# Changes to a minibinder against a phage tail tube protein

The target is a phage tail tube protein from Bacillota.

Target sequence: MIKINGVTIPSPSSYQVNLQDINRVERNANGNTIIERIATKRKIDMSWNYLSQSDLAIVLQAISGVFFNVEYVDPQDGSLKTGTFYSGDRKAGALDYQDGVMRWKDSGFSISER

Starting binder sequence: SWEEKREREEKKMIKNLKKPAKQFLKLLKKLKKEGKKSKKELEKMAKEFMKPFRLFARQGLPPEKAEELISELEKKIEEVLNQ

This is the structural model for those sequences.
């Protein structure tokens, strides 16, 4: 379950939280590697096998701001986390029409922590 | 350069938007030819398609390019419906 600015997003088919360490890496006089952790930031990749046109619009509207608040489940520990994110890559997917129903196939979005 | 990267990403976004637009135009032409849907039903389908299409275009492209792509598609839809 993912909420963006308090709005529940349609459940993704694929959901991944990635950790990205920002480090300063140096070597000391003895040739040993010294690592200073500056920050750890999260990137969330989401995709849907199918989205209705109204559900796709909900997702697009939710990420339309420069920054937005996200409530999400961290898959590493199952805990609810919150944070401020901004939009990365946006993939519309392909148009699908079956049994009189038009849907978007393989839509995907990436959001990155501020 | 940053300008070259931006142009490549912009071209990719335009291509990613044109693909579903072409698919929709093809679908619209097929349904019109079959004659089982009224013009008003086809217009409703087009309005529903255009909602997420506009959102994608306006979020993914500079405003002038987004509006150009949107306007071009709207014109093509109108041409199909009025054939």
């Amino acid at each position: 379950m993912i909420k963006i600015n308090g709005v529940t997003i349609p459940s993704p088919s694929s959901y991944q939280v990635n950790l990205q360490d920002i480090n300063r890496v140096e070597r000391n006089a003895n040739g040993n590697t010294i690592i200073e952790r500056i920050a750890t930031k999260r990137k969330i990749d989401m995709s849907w096998n199918y989205l209705s046109q109204s559900d796709l619009a909900i997702v697009l509207q939710a990420i339309s701001g420069v920054f937005f608040n996200v409530e999400y489940v961290d898959p590493q520990d199952g805990s609810l986390k919150t944070g401020t994110f901004y939009s990365g890559d946006r993939k519309a997917g392909a148009l699908d029409y079956q049994d009189g129903v038009m849907r978007w196939k393989d839509s995907g979005f990436s959001i990155s922590e501020r | 350069s940053w300008e070259e990267k931006r142009e490549r990403e912009e071209k990719k976004m335009i291509k990613n938007l044109k693909k579903p637009a072409k698919q929709f135009l093809k679908l619209l032409k097929k349904l019109k030819k079959e004659g089982k849907k009224s013009k008003k039903e086809l217009e409703k389908m087009a309005k529903e398609f255009m909602k997420p299409f506009r959102l994608f275009a306006r979020q993914g492209l500079p405003p002038e390019k987004a509006e150009e792509l949107i306007s071009e598609l709207e014109k093509k839809i109108e041409e199909v419906l009025n054939q």

All structures here are computer models, and every effect on binding is predicted from them rather than measured.

## Helix 2 at target L60, and helix 3

The first mutant is F56→E. Binder F56, on helix 2, sits among target L56, L60, R90, K91, A92 and F109. In the prediction, the change appears to compromise binding severely. The mutant cannot be placed reliably on the target, so its contacts are unknown. A charged carboxylate is probably costly to bury in this largely nonpolar pocket. F56 stays.

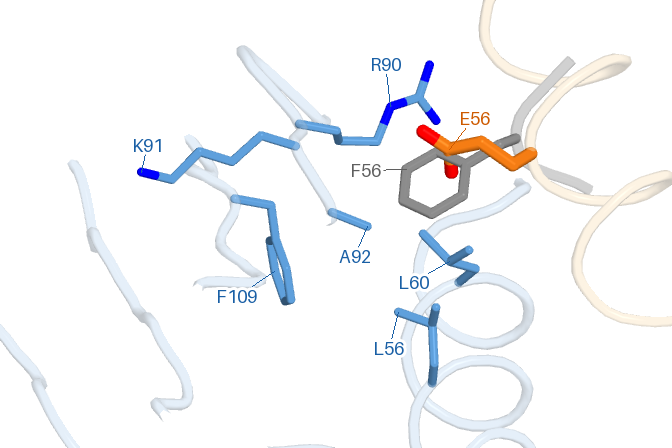
F56→E among target L56, L60, R90, K91, A92 and F109, with the old side chain gray, the new one orange and target residues blue. Here and below, any dashes link polar atoms that lie close in one sampled model; the text counts only contacts that most of the models share.

Q59→W replaces a binder glutamine that hydrogen-bonds to target R90 and the backbone of target L60, and rests against target S64. Under this change, predicted binding is worse. No dependable bound arrangement emerges. The indole likely cannot stand in for an amide that both donates and accepts hydrogen bonds, and Q59 is kept.

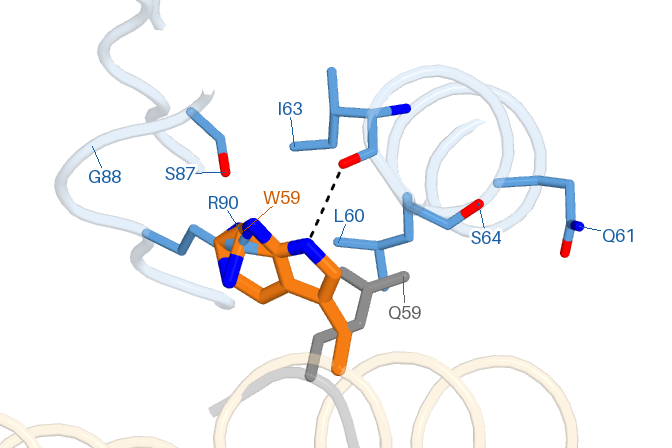
Q59→W near target L60, S64 and R90.

K76→E reverses a charge on binder helix 3, where the lysine has no lasting contact with the target. Relative to the best design so far, it does not appreciably alter the modelled association. The glutamate finds no partner either, which probably explains the indifference. The change is not carried forward.

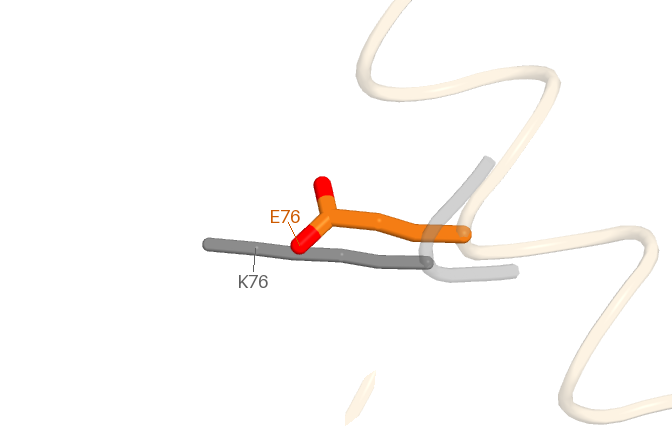
K76→E, with no target residue close enough to draw.

## Helix 2 between target Q53 and R90

F56→M puts a flexible, nonpolar side chain in place of the ring in the pocket around target L56, L60 and F109. The computed outcome against the best design so far is flat for binding. Methionine touches only target L60 and A92, and a backbone hydrogen bond to target Q53 passes from binder F49 to E48. Set beside the glutamate result, this suggests that nonpolar character matters more here than aromaticity. F56 remains.

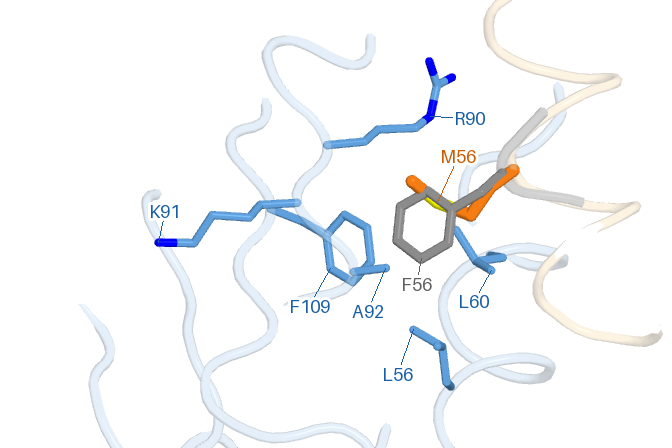
F56→M among target L56, L60, A92 and F109.

P52→S replaces a binder proline lying against target L56 and W104. As modelled, the change appears to be neutral. Serine hydrogen-bonds to target Q53 and W104 and still leans on W104, but gives up L56. Binder F49 also loses its backbone bond to target Q53, and binder F56 its contact with target R90. Gains and losses may cancel, and P52 stays.

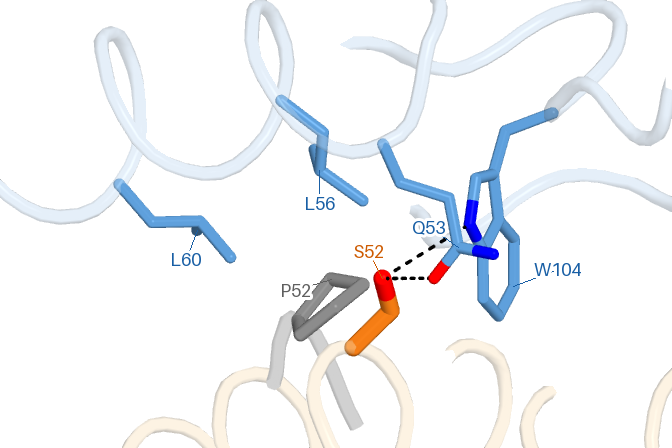
P52→S beside target Q53, L56 and W104.

G60→S adds a small side chain where binder glycine makes no consistent target contact. With it, predicted binding is better. Serine only grazes target R90, and binder F49 loses its backbone bond to target Q53, so the contacts do not explain the gain. One possibility is that serine steadies a backbone that glycine leaves flexible. This mutant becomes the best design so far.

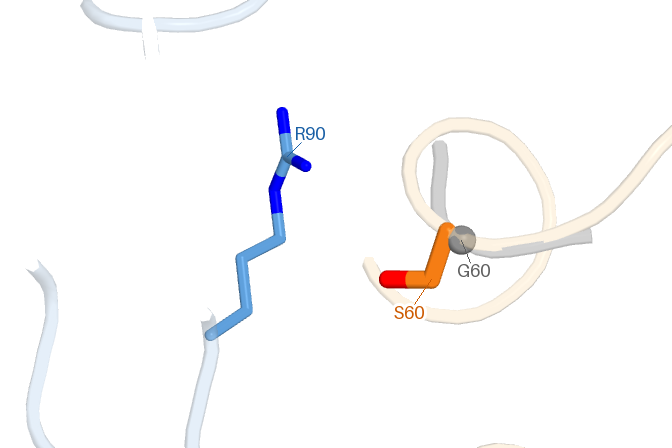
G60→S next to target R90.

Q59→F removes the binder amide, at a position that now hydrogen-bonds to target R90 and the L60 backbone and lies against target L60, S64 and R90. Relative to the best design so far, it greatly weakens the predicted association. The ring meets target I63, S64, S87 and R90, but the hydrogen bonds vanish, and binder F56 parts from target L56 and F109. As with tryptophan, aromatic bulk seems a poor substitute for polar bonding. Q59 is retained.

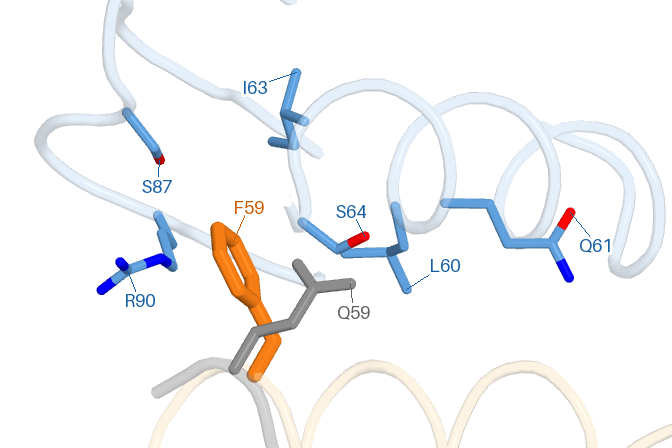
Q59→F near target L60, I63, S64, S87 and R90.

## Helix 3 and the rim at target R90

K75→R exchanges one positive side chain for another at a binder helix 3 site that does not engage the target. The computed result is flat for binding. Arginine also stays out of contact and preserves the charge, so the target presumably sees little difference. K75 stays.

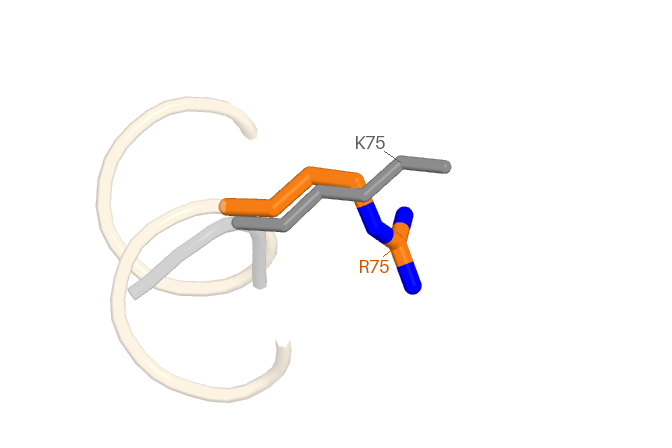
K75→R, with no target residue near enough to show.

S60→W enlarges the binder serine that brushes target R90. The prediction is that this badly compromises binding. Tryptophan spreads over target R90, K91 and A92, but binder Q59 loses a hydrogen bond to target R90, while binder F56 and K51 lose contact with target K91 and A57, respectively. The ring probably gains its surface by displacing more useful interactions. S60 is kept.

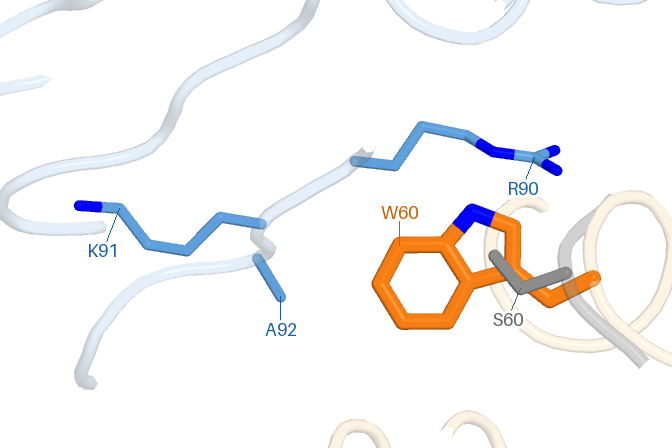
S60→W against target R90, K91 and A92.

## Helix 2 from target Y97 to the L60 pocket

M45→R introduces a charge where binder methionine rests on target Y97 and M102. Under this change, binding is expected to be worse. Arginine trades that packing for a hydrogen bond to the backbone of target G100. Binder P52 picks up target Q53, but binder F56 loses target L56 and F109. The polar bond apparently does not repay the lost nonpolar contact, and M45 stays.

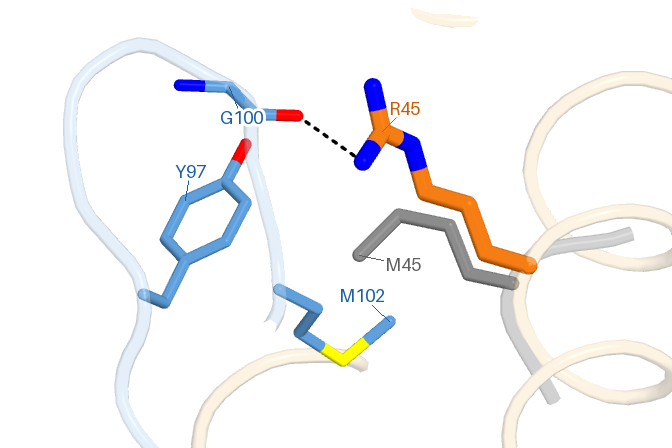
M45→R beside target Y97, G100 and M102.

P52→L places a larger nonpolar residue where binder proline meets target L56 and W104. Compared with the best design so far, it weakens the modelled association. Leucine additionally reaches target Q53 and A57, and binder K12 forms a salt bridge with target D89. However, binder L27, K51 and F56 lose target M102, A57 and L56, respectively. Since serine is tolerated, leucine's size may be shifting the binder on the target. P52 remains.

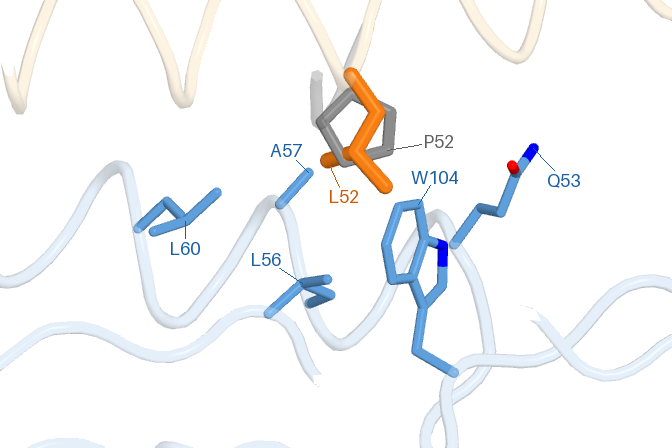
P52→L among target Q53, L56, A57 and W104.

L55→M alters the binder residue lying on A57, L60 and Q61 of the target helix. The computed outcome is positive for binding. Methionine touches the same residues, while binder K51 loses target A57, so no new partner accounts for the gain. An unbranched chain may simply follow the helix surface more comfortably. M55 joins S60 in the best design so far.

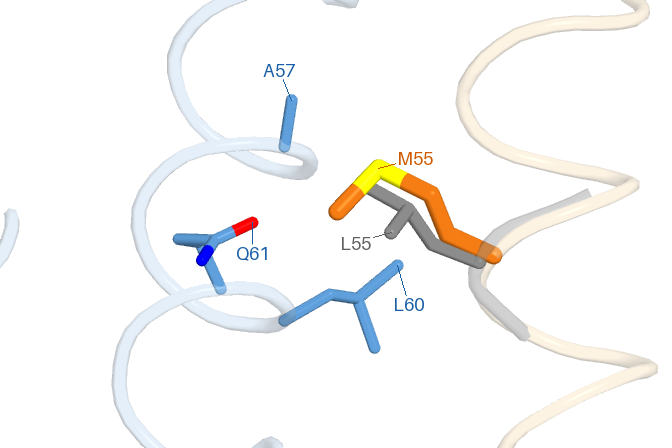
L55→M against target A57, L60 and Q61.

F56→D puts a short acid in place of the binder ring enclosed by target L56, L60, R90, K91, A92 and F109. In the prediction, it appears to damage binding severely. As with glutamate, there is no trustworthy placement on the target. Target R90 and K91 might seem to invite an acid, but both results suggest that this site needs nonpolar packing instead. F56 stays.

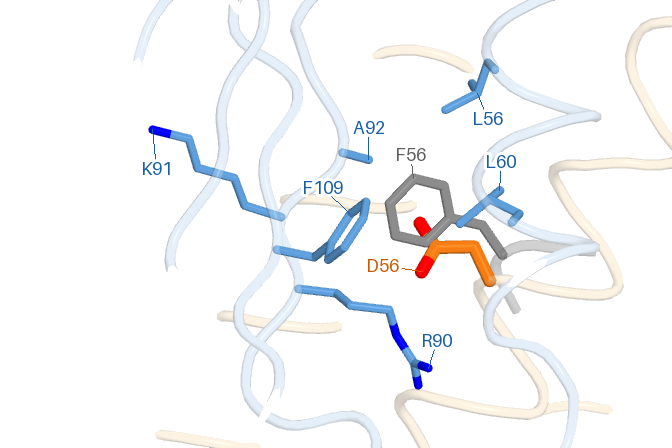
F56→D among target L56, L60, R90, K91 and F109.

## Helix 1 and target R90

W2→E replaces a tryptophan near the binder's N-terminus that has no stable target contact. With this change, predicted binding is essentially unaffected. Glutamate makes no steady contact either, so even this large chemical difference probably goes unnoticed at the interface. W2 is left in place.

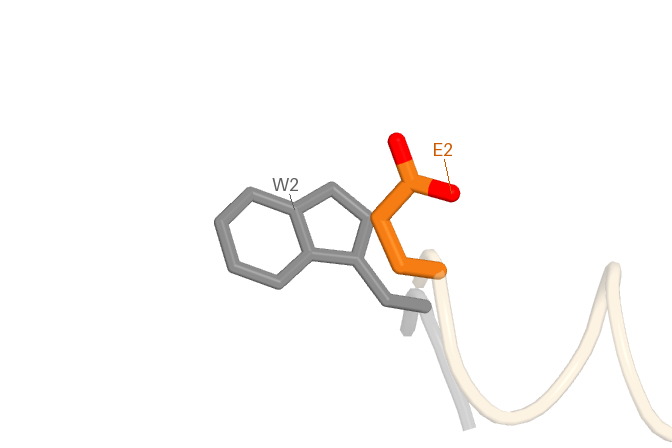
W2→E, with no target residue within drawing range.

M13→E brings an acid to the binder position that leans on target R90. Relative to the best design so far, it weakens the computed association. Glutamate forms no salt bridge with the arginine and holds no lasting target contact at all. Methionine's packing is probably what is missed: an opposite charge nearby does not guarantee a pairing. M13 is kept.

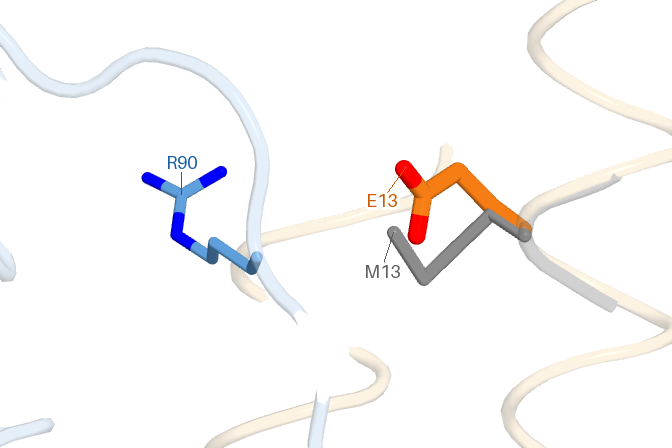
M13→E next to target R90.

## Helix 2 along the target helix

M55→W sets a broad ring where binder methionine covers target A57, L60 and Q61. The computed outcome is strongly negative for binding. Tryptophan keeps target L60 and Q61 but misses A57, and binder F56 loses target L56. Taken with leucine and methionine, this suggests that the site suits a slim, adaptable side chain and has little room for a rigid indole. M55 remains.

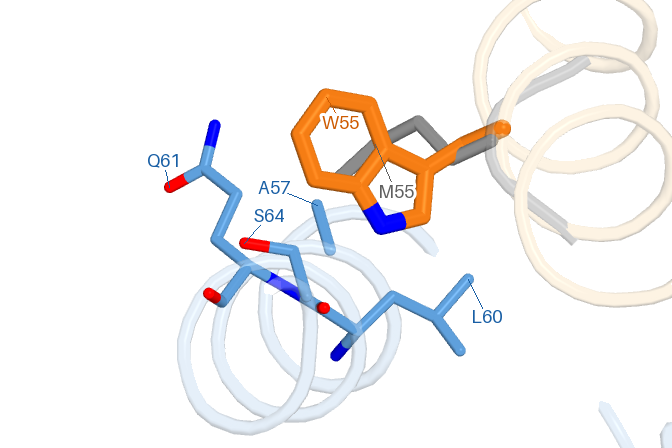
M55→W beside target A57, L60, Q61 and S64.

## Helix 1 from target A92 toward the binder's N-terminus

N16→Q lengthens a binder amide that hydrogen-bonds to the backbone of target R90 and A92. As modelled, the change appears to boost binding. Glutamine keeps only the bond to target A92, and binder E48 loses a backbone bond to target Q53. The contacts alone do not explain the improvement, though the longer chain may reach A92 with less strain. Q16 is carried into the best design so far.

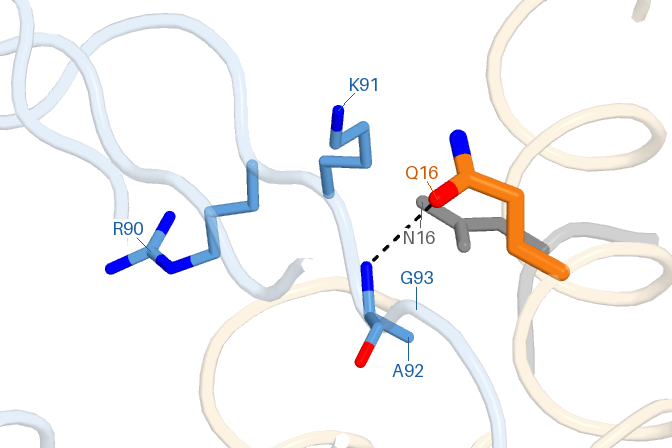
N16→Q near target R90, K91, A92 and G93.

R6→M removes a positive charge from binder helix 1, where arginine has no persistent target partner. Under this change, predicted binding is about the same. Methionine is no more engaged, so the position likely lies outside the interface. R6 stays.

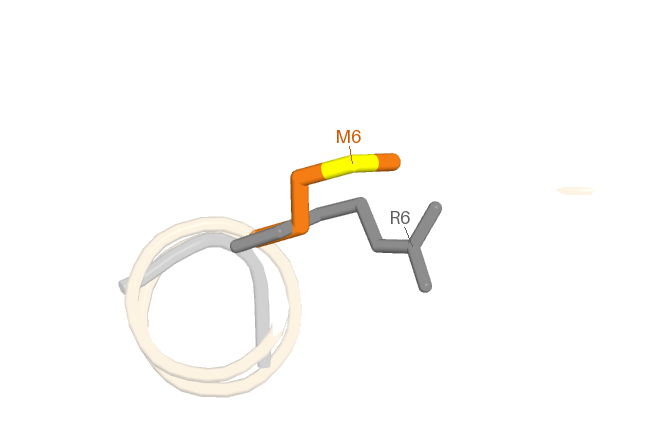
R6→M, with no target residue close enough to appear.

## The whole interface

The best design overall carries N16→Q + L55→M + G60→S. It is predicted to bind far better than the starting design, and its interface is modelled with confidence.

Final binder sequence: SWEEKREREEKKMIKQLKKPAKQFLKLLKKLKKEGKKSKKELEKMAKEFMKPFRMFARQSLPPEKAEELISELEKKIEEVLNQ

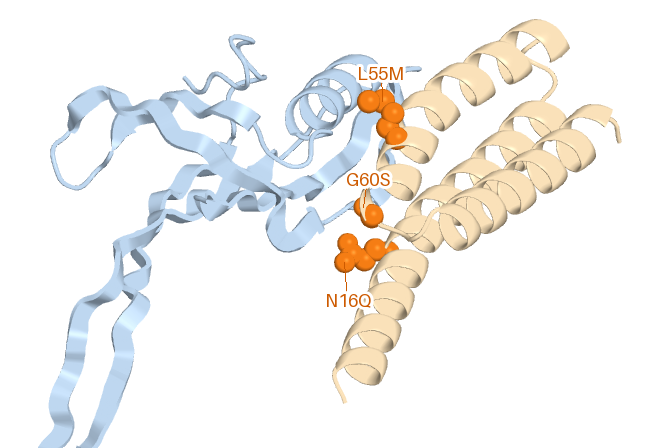
The final complex, with the target pale blue, the binder pale orange and the side chains that differ from the start as orange spheres.

The predictions favor a nonpolar core on binder helix 2. Position 56 needs a hydrophobic side chain, phenylalanine or methionine, against target L60 and A92. Position 55 does best with methionine along the target helix, position 52 with compact proline or serine by target W104, and position 45 with methionine rather than arginine on target Y97 and M102. Binder P20, F24, L27, L31 and F49 also cover the patch of target L95, Y97, M102 and W104, and binder Q23 bonds to the target L95 backbone, though none of these is tested by a change.

Around target R90 and A92, the predictions favor hydrogen-bonding glutamines at binder positions 16 and 59, methionine at 13 and a small serine at 60. They disfavor acids at 13 and 56, aromatic bulk at 55, 59 and 60, and leucine at 52, even where the larger residue gains contacts of its own. The changes tried away from the interface, at binder positions 2, 6, 75 and 76, offer no predicted benefit.